The target is a nuclear transport factor 2 family protein from Jiangella.

Target sequence: MSVARRATAVAAMLLLAACGGGGGSDPESPSPSPPLTTEPALTAPPSLTPEEQAEADIQATFEQLIAAWDDFKANASDFVDDAAADPAWNFALVESELRMLDEAQIEFLNSTNAFINSEVEQVGRTLIAAFDVHDVTFDQDRSARAHGNACLDLRGLSFVAYDGSPAELPAEPSSYQRWTLEVTFIPNREGWFLTKAAVEVTGACP

Starting minibinder sequence: MKFSESFLESIKYFKKSIPPEVLEELIEILKGADDKTFDEIAEEIFEWAEKNGLNAFLAKLILYLIKNR

Folding the sequences together gives this model.
């Protein structure tokens, strides 16, 4: 789900700002121009509320996390090569792309280790079929907290062994996952971080 | 390097990947690390992982947490 499509919907609502701009009344002379011209198209749309901005930022962060996880799983053999003795290369992806703290961080690391132990690579990308944020709370120190729900569609995924041959996994790739999220905005890191995630396999997205 | 009790408690979240007695060995390595550099601790953690038949990738993940604590 693209943030740009959400921004387009907001822009459509912002075009209702013509009601606030005053109603110029150009007399209709011999059709030289359309009905009343109000504000120019270059007028900036109204800003998002703090809650709406937080929701957009959290969704973008979650989309980046899932994309980075897909990239890790698609290239998992790169993390097991004997020549990969430098731990710093493993961390560039994790530090720059994965914004996680606390319980969520370690549970994610456990999951990446389990995936490495399965000796496969992912083909295809995870789709985020549904995402919402609720209970946004702003604190006095400019930090913030929120909860989120996501439904991930895994049906487009398949897996190959490191030699590229098809791999058999116990779980069917046609399943969905429901994620229940807790997130925190860290002002001196200028970003949202996942602090808790609960993941359930489900038969459908809402 | 010195590790807080809260950091040592967070390491216990690796119980899904590390058997309990092996995890306690890791905790003891970290408790004994007061006068050690990151490189000295890294060497001990890689040796600990190899001794216990753990994937070197897991050792790298633990070192990531240590470096970024």
């Amino acid at each position: 789900m693209s943030v740009a499509r959400r921004a387009t919907a907001v822009a459509a609502m912002l075009l209702l700002a013509a009601c606030g701009g005053g109603g110029g009344s150009d007399p209709e002379s011999p059709s030289p121009s359309p009905p009343l011209t109000t504000e120019p198209a270059l007028t900036a749309p109204p800003s998002l509320t703090p809650e709406e901005q937080a929701e957009a930022d959290i969704q973008a962060t979650f989309e980046q996390l899932i994309a980075a996880w897909d990239d890790f799983k698609a290239n998992a053999s790169d993390f097991v090569d004997d020549a990969a003795a430098d731990p710093a290369w493993n961390f560039a992806l994790v530090e720059s792309e994965l914004r996680m703290l606390d319980e969520a961080q370690i549970e994610f690391l456990n999951s990446t280790n389990a995936f490495i132990n399965s000796e496969v690579e992912q083909v295809g990308r995870t789709l985020i079929a549904a995402f919402d944020v609720h209970d946004v709370t702003f604190d006095q120190d400019r930090s913030a907290r929120a909860h989120g729900n996501a439904c991930l569609d895994l049906r487009g995924l398949s897996f190959v062994a490191y030699d590229g041959s098809p791999a058999e996994l116990p779980a069917e790739p046609s399943s969905y996952q429901r994620w229940t999220l807790e997130v925190t905005f860290i002002p001196n890191r200028e970003g949202w971080f996942l602090t808790k995630a609960a993941v359930e396999v489900t038969g459908a997205c809402p | 390097m010195k590790f807080s009790e809260s950091f040592l408690e967070s390491i216990k979240y690796f119980k899904k990947s590390i058997p309990p007695e092996v995890l306690e060995e890791l905790i003891e390595i970290l408790k004994g690390a007061d006068d050690k550099t990151f490189d000295e601790i890294a060497e001990e953690i890689f040796e600990w992982a190899e001794k216990n038949g753990l994937n070197a990738f897991l050792a790298k993940l633990i070192l990531y947490l240590i470096k970024n604590r």

All structures and changes in binding described here come from prediction, not measurement.

### Step 1: Y13L

For the Y13L variant, the interface with the target is predicted to bind better. Tyr13, on the binder's first helix, rests against the target's Ile106 and makes a backbone hydrogen bond to the target's Asn110. Leu13 keeps both interactions, so the contacts alone don't explain the gain. A compact aliphatic side chain may simply fit beside Ile106 more easily than a bulky phenol. Y13L becomes part of the parent sequence, the best design so far and the basis for the next mutation.

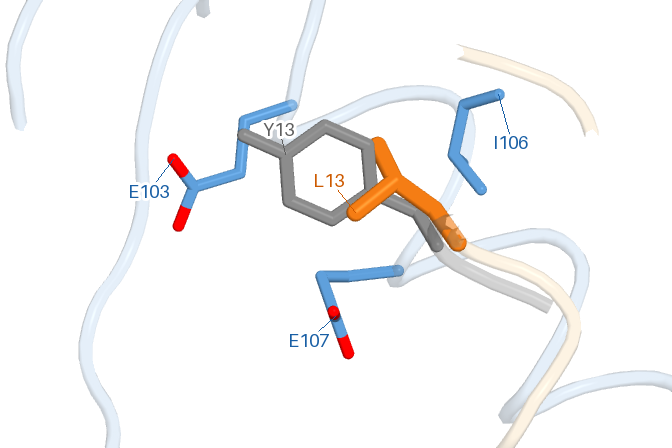
Y13L near the target's Glu103, Ile106 and Glu107, with the old side chain in gray, the new one in orange and target residues in blue. Dashes in these pictures mark polar contacts in a single prediction; only those that persist from model to model count as bonds in the text.

### Step 2: K16R

With K16R, the modelled complex seems more loosely bound. Lys16, also on helix 1, forms a salt bridge with the target's Glu107 and lies against its Asn110. Arginine keeps the positive charge, yet this variant can't be placed reliably on the target, so there are no new contacts from which to read a cause. The parent sequence keeps Lys16.

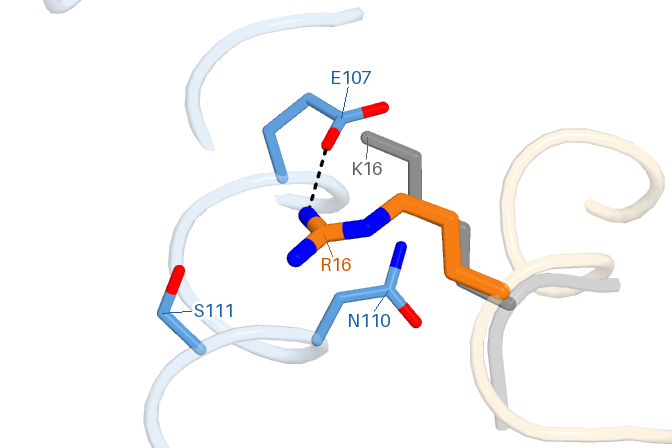
K16R beside the target's Glu107, Asn110 and Ser111.

### Step 3: A56K

The A56K mutant shows enhanced target binding in the prediction. Ala56, on the binder's helix 4, only grazes the target's Ala84, and Lys56 makes a similarly faint contact with the target's Asp82. That is little to go on, but a positive charge near an aspartate could help even without close packing. A56K is carried forward.

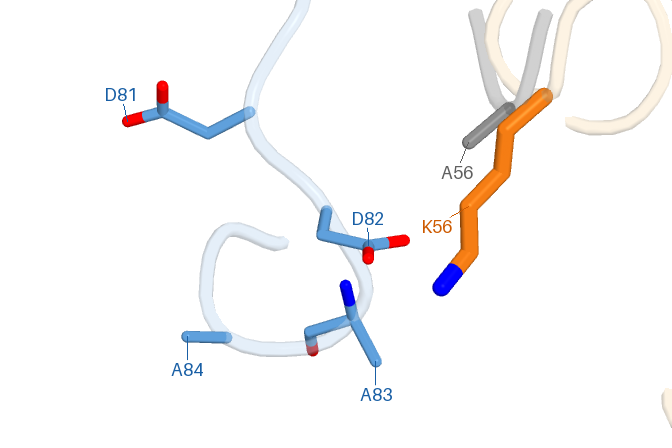
A56K with the target's Asp81, Asp82, Ala83 and Ala84.

### Step 4: S17A

Following S17A, the binder is expected to bind the target much more weakly. Ser17 on helix 1 hydrogen-bonds to the target's Asn110, whereas Ala17 just brushes Asn110 and Asn113. The binder's Lys16 also stops packing against the target's Glu107. Since the mutation removes only a hydroxyl, that polar link probably helps seat this part of the helix. Ser17 stays.

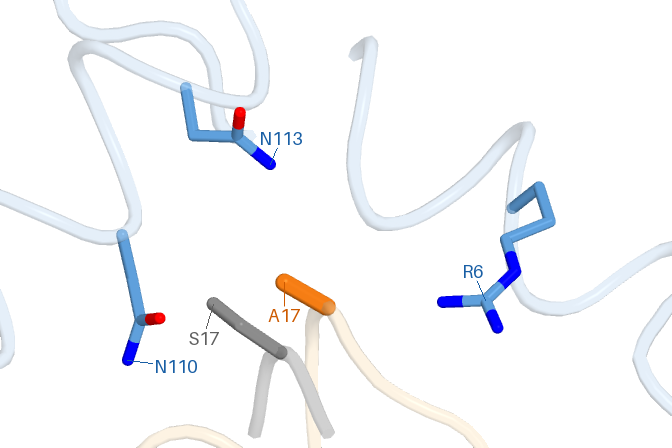
S17A with the target's Arg6, Asn110 and Asn113.

### Step 5: K16S

The K16S variant's predicted affinity is lower than that of the parent sequence. Ser16 picks up a hydrogen bond to the target's Asn110, but gives up the salt bridge and packing that Lys16 has with the target's Glu107. A short, neutral side chain apparently can't make up for that loss, and the mutation is dropped.

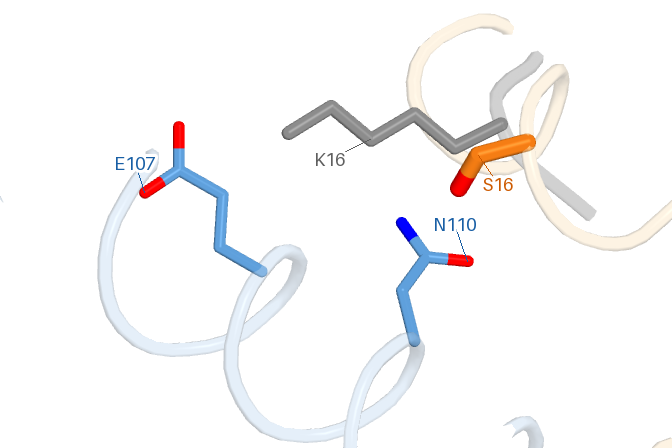
K16S next to the target's Glu107 and Asn110.

### Step 6: K56W

With K56W introduced, the binder's computed affinity for the target falls. Trp56 settles against the target's Ala84, a fuller contact than Lys56 has with the target's Asp82, but it carries no charge. Taken with A56K, this suggests that complementing the acidic patch matters more here than adding hydrophobic bulk. Lys56 remains.

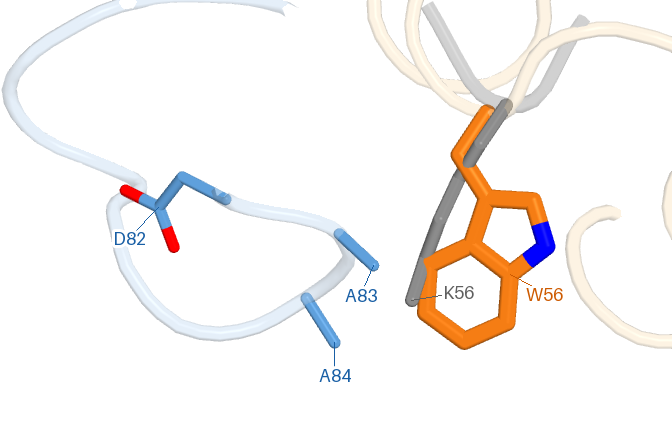
K56W alongside the target's Asp82, Ala83 and Ala84.

### Step 7: K16G

For the K16G variant, the modelled interface binds far worse. The salt bridge and packing between the binder's Lys16 and the target's Glu107 disappear, and Gly16 has no lasting contact with the target. Serine at least offers a hydrogen bond, which may be why it costs less. Glycine also tends to destabilize helices, a possible extra penalty. The parent sequence is unchanged.

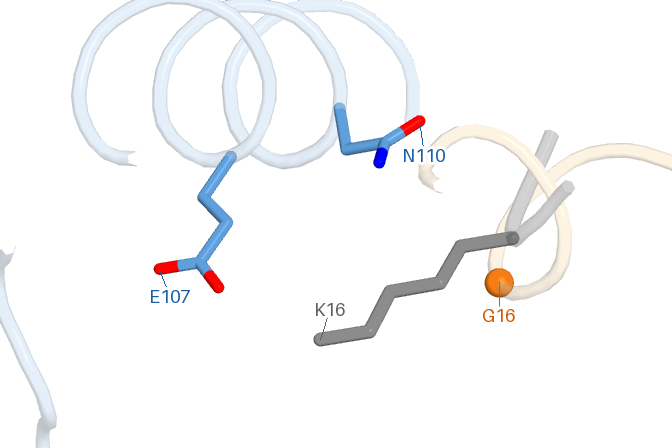
K16G by the target's Glu107 and Asn110.

### Step 8: K16R and L65V

With K16R and L65V together, the predicted complex seems more tightly bound. Arg16 keeps the salt bridge to the target's Glu107 and now leans on the target's Asn110 in place of lysine's packing on Glu107. On helix 4, Leu65 contacts the target's Ile106 and Leu109, while the smaller Val65 reaches only Ile106. The binder's loop residue Asn55 also gains a hydrogen bond to the target's Asn113.

Neither mutation can take the credit. K16R alone fares worse in step 2, but that parent sequence lacks Lys56, and L65V has no single mutant for comparison. Trimming position 65 may let the binder settle in a way that suits arginine. Both mutations enter the parent sequence.

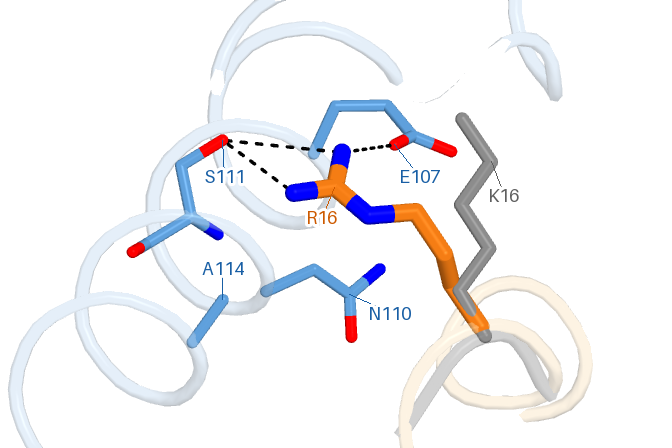
K16R with the target's Glu107, Asn110, Ser111 and Ala114.

### Step 9: F14E

In the F14E mutant, predicted target binding is sharply diminished. Phe14 on helix 1 covers the target's Ile106 and Leu109, and with glutamate there the binder has no dependable binding position. The likely problem is that a carboxylate would have to shed water to sit against two hydrocarbon side chains, which offer it nothing in return. Phe14 is retained.

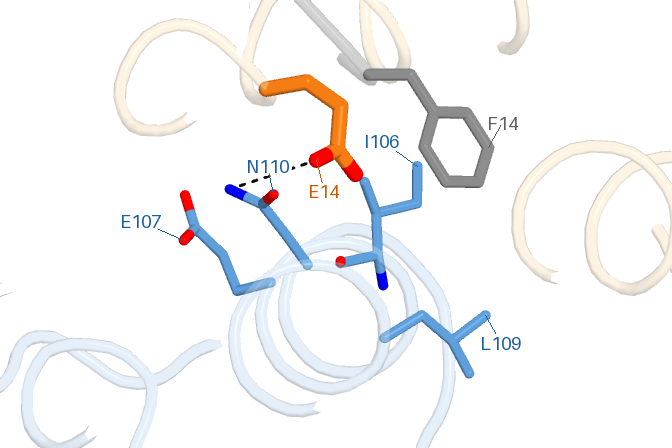
F14E near the target's Ile106, Glu107, Leu109 and Asn110.

### Step 10: R16Y

Following R16Y, the binder is predicted to bind the target more weakly. Tyr16 lies against the target's Asn110 as Arg16 does, but can't form the salt bridge with the target's Glu107. The hydrogen bond from the binder's Asn55 to the target's Asn113 goes too. As with serine, touching Asn110 seems a poor substitute for the charge pair, and Arg16 stays.

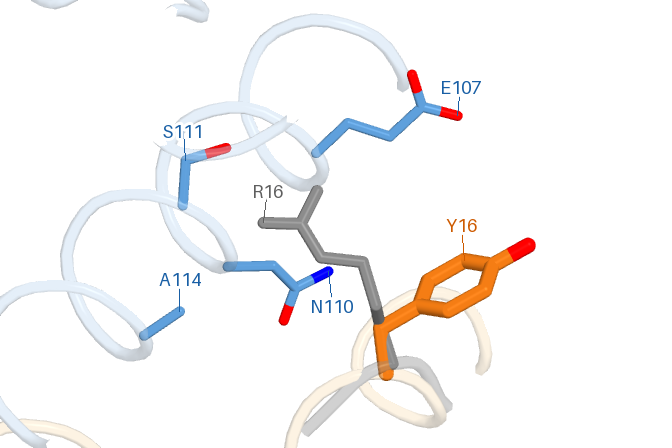
R16Y with the target's Glu107, Asn110, Ser111 and Ala114.

### Step 11: S10G

The S10G variant's computed affinity is far lower than that of the parent sequence. Ser10 and Gly10 both just skim the target's Ile106, so the contacts don't account for the drop. Position 10 is within helix 1, and glycine's flexibility may loosen the segment that presents the binder's Leu13 and Phe14. The mutation is discarded.

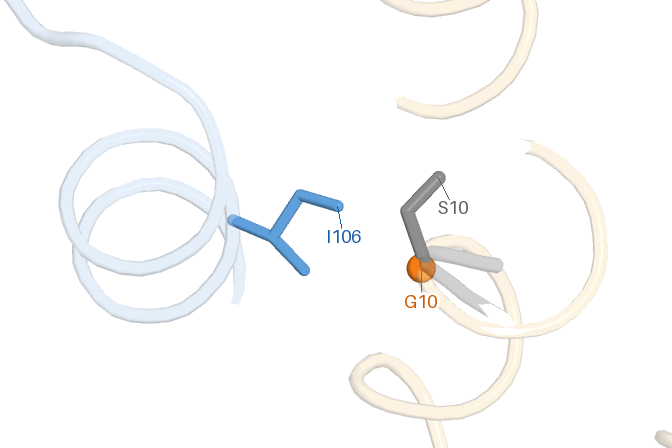
S10G beside the target's Ile106.

### Step 12: S10K

With S10K introduced, the binder's predicted affinity rises. Where Ser10 hardly reaches the target's Ile106, Lys10 packs against it and hydrogen-bonds to the target's Gln105. Lysine plausibly suits this spot because its hydrocarbon stem can cover a nonpolar residue while its amine reaches a polar one, and it is also a better helix former than serine. The gain comes despite the binder's Tyr64 losing contact with the target's Phe91. S10K joins the parent sequence.

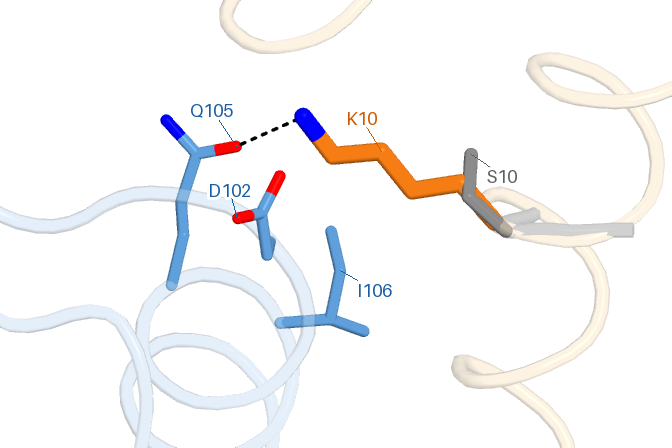
S10K with the target's Asp102, Gln105 and Ile106.

### Step 13: L13I

For the L13I variant, the interface is expected to bind much worse. Leu13 has its side chain against the target's Ile106 and its backbone bonded to the target's Asn110, while the Ile13 variant yields no trustworthy arrangement on the target. The two residues are isomers, so shape is the likely issue. Isoleucine branches at the beta carbon, unlike leucine or tyrosine, and may crowd the backbone where it approaches the target. Leu13 is kept.

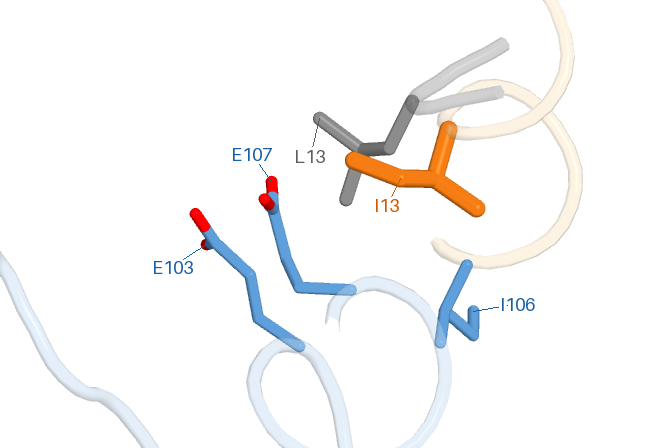
L13I near the target's Glu103, Ile106 and Glu107.

### Step 14: F57L

With F57L, the modelled complex seems far more loosely bound. Phe57 on helix 4 nestles among the target's Phe72, Phe79, Thr112, Asn113 and Ile116. With leucine, the binder's placement becomes uncertain. Leucine is hydrophobic too, but it is smaller and has no flat ring, so it probably underfills this partly aromatic pocket. The parent sequence keeps Phe57.

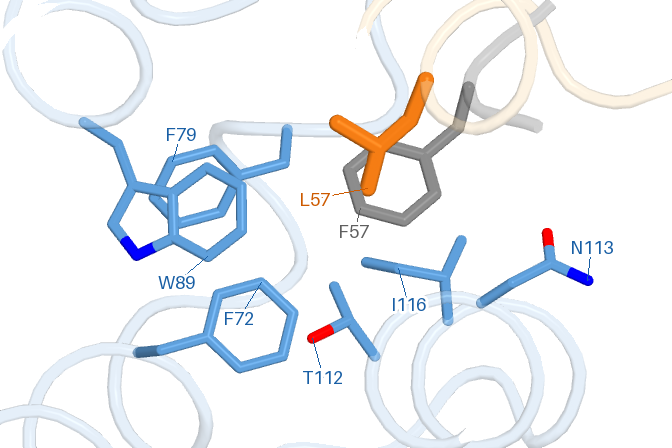
F57L among the target's Phe72, Phe79, Trp89, Thr112, Asn113 and Ile116.

### Step 15: K10F

The K10F mutant has diminished target binding in the prediction. Phe10 still covers the target's Ile106 and also presses on its Asp102, but lysine's hydrogen bond to the target's Gln105 is gone. The binder's Tyr64 regains its contact with the target's Phe91, which isn't enough to compensate. An amine is presumably a better neighbor than a nonpolar ring for an amide and a carboxylate. Lys10 remains.

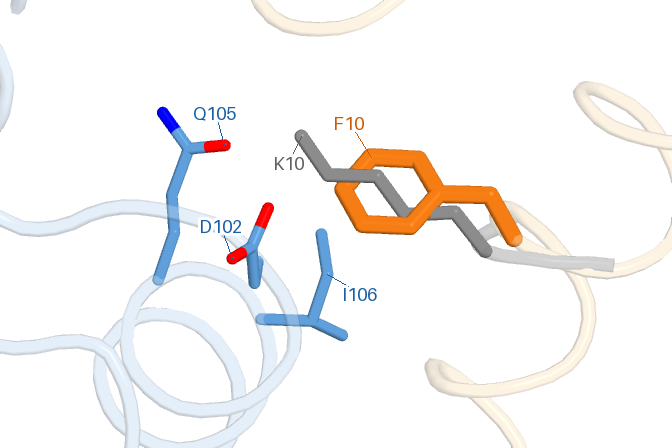
K10F with the target's Asp102, Gln105 and Ile106.

### Step 16: R16N and L58Y

Following R16N and L58Y, the binder is predicted to bind much more weakly. In the parent sequence, Arg16 pairs with the target's Glu107, lies against Asn110 and hydrogen-bonds to Ser111, while Leu58 on helix 4 rests on the target's Asn113. The double mutant has no reliable binding geometry. Asparagine removes the charge and tyrosine could crowd Asn113, but the two effects can't be separated. Neither mutation is kept.

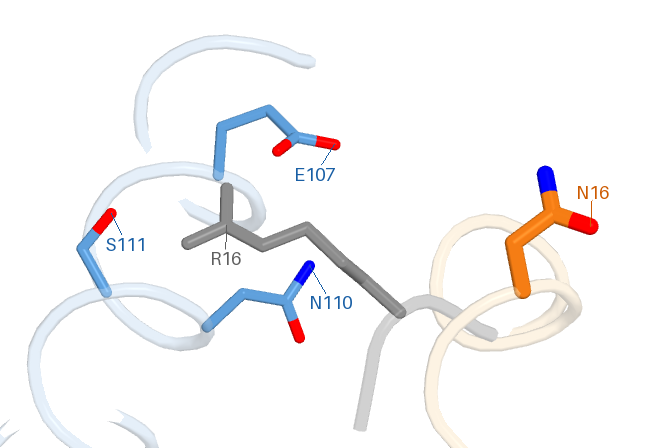
R16N with the target's Glu107, Asn110 and Ser111, with the variant laid onto the earlier design's pose.

### Step 17: F14Q

The F14Q variant's expected affinity is far lower than that of the parent sequence. Glutamine replaces the ring that covers the target's Ile106 and Leu109, and the prediction again fails to settle on a bound position. Because glutamine is neutral, the F14E result probably isn't due to charge alone. Both mutations take a large hydrophobic side chain away from a hydrophobic patch. Phe14 stays.

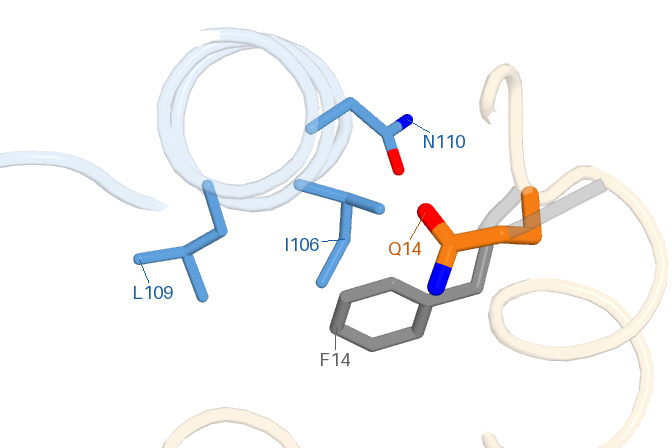
F14Q with the target's Ile106, Leu109 and Asn110, with the variant laid onto the earlier design's pose.

### The resulting design

The best design overall comes from step 12 and carries S10K, Y13L, K16R, A56K and L65V. It is predicted to bind far better than the starting design, with a confidently modelled interface.

Final sequence: MKFSESFLEKIKLFKRSIPPEVLEELIEILKGADDKTFDEIAEEIFEWAEKNGLNKFLAKLILYVIKNR

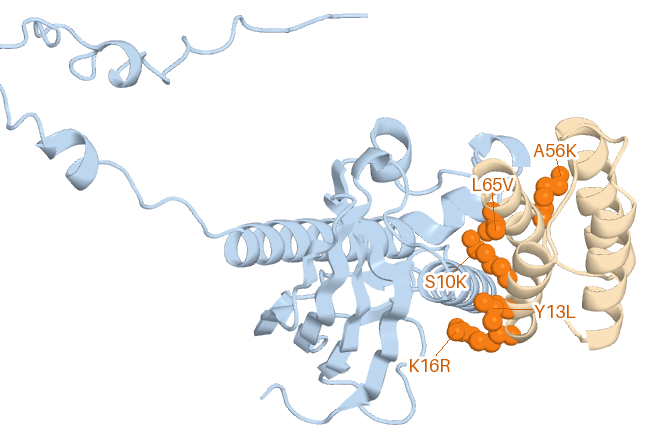
The whole final complex, with the target in pale blue, the binder in pale orange and side chains that differ from the start as orange spheres.

The predictions favor a binder that holds the target's helical stretch from Gln105 to Asn117 with helices 1 and 4. The hydrophobic anchors are the binder's Phe57 in the pocket by the target's Phe72 and Phe79, Phe14 over the target's Ile106 and Leu109, and Leu13 against Ile106. The binder's Leu58, Leu61, Tyr64 and Val65 add packing on the target's Asn113, Leu109, Leu98 and Ile106 respectively, and the binder's Asn55 hydrogen-bonds to Asn117, though none of these is tested alone.

Around that core, the predictions favor the binder's Ser17 hydroxyl for the target's Asn110, along with long, positively charged side chains at three binder positions. Lys10 reaches the target's Gln105, Lys56 forms a salt bridge with the target's Asp82 in the final model, and position 16 pairs with the target's Glu107. Arginine is favored at 16 only in the design that also has Val65 and Lys56.

The predictions argue against glycine at binder positions 10 and 16, aromatic replacements for the charges at 10, 16 and 56, polar residues at 14, and losing the hydroxyl at 17. Even conservative hydrophobic swaps, to isoleucine at 13 or leucine at 57, are strongly disfavored, so the anchors appear to need a particular shape as well as hydrophobicity.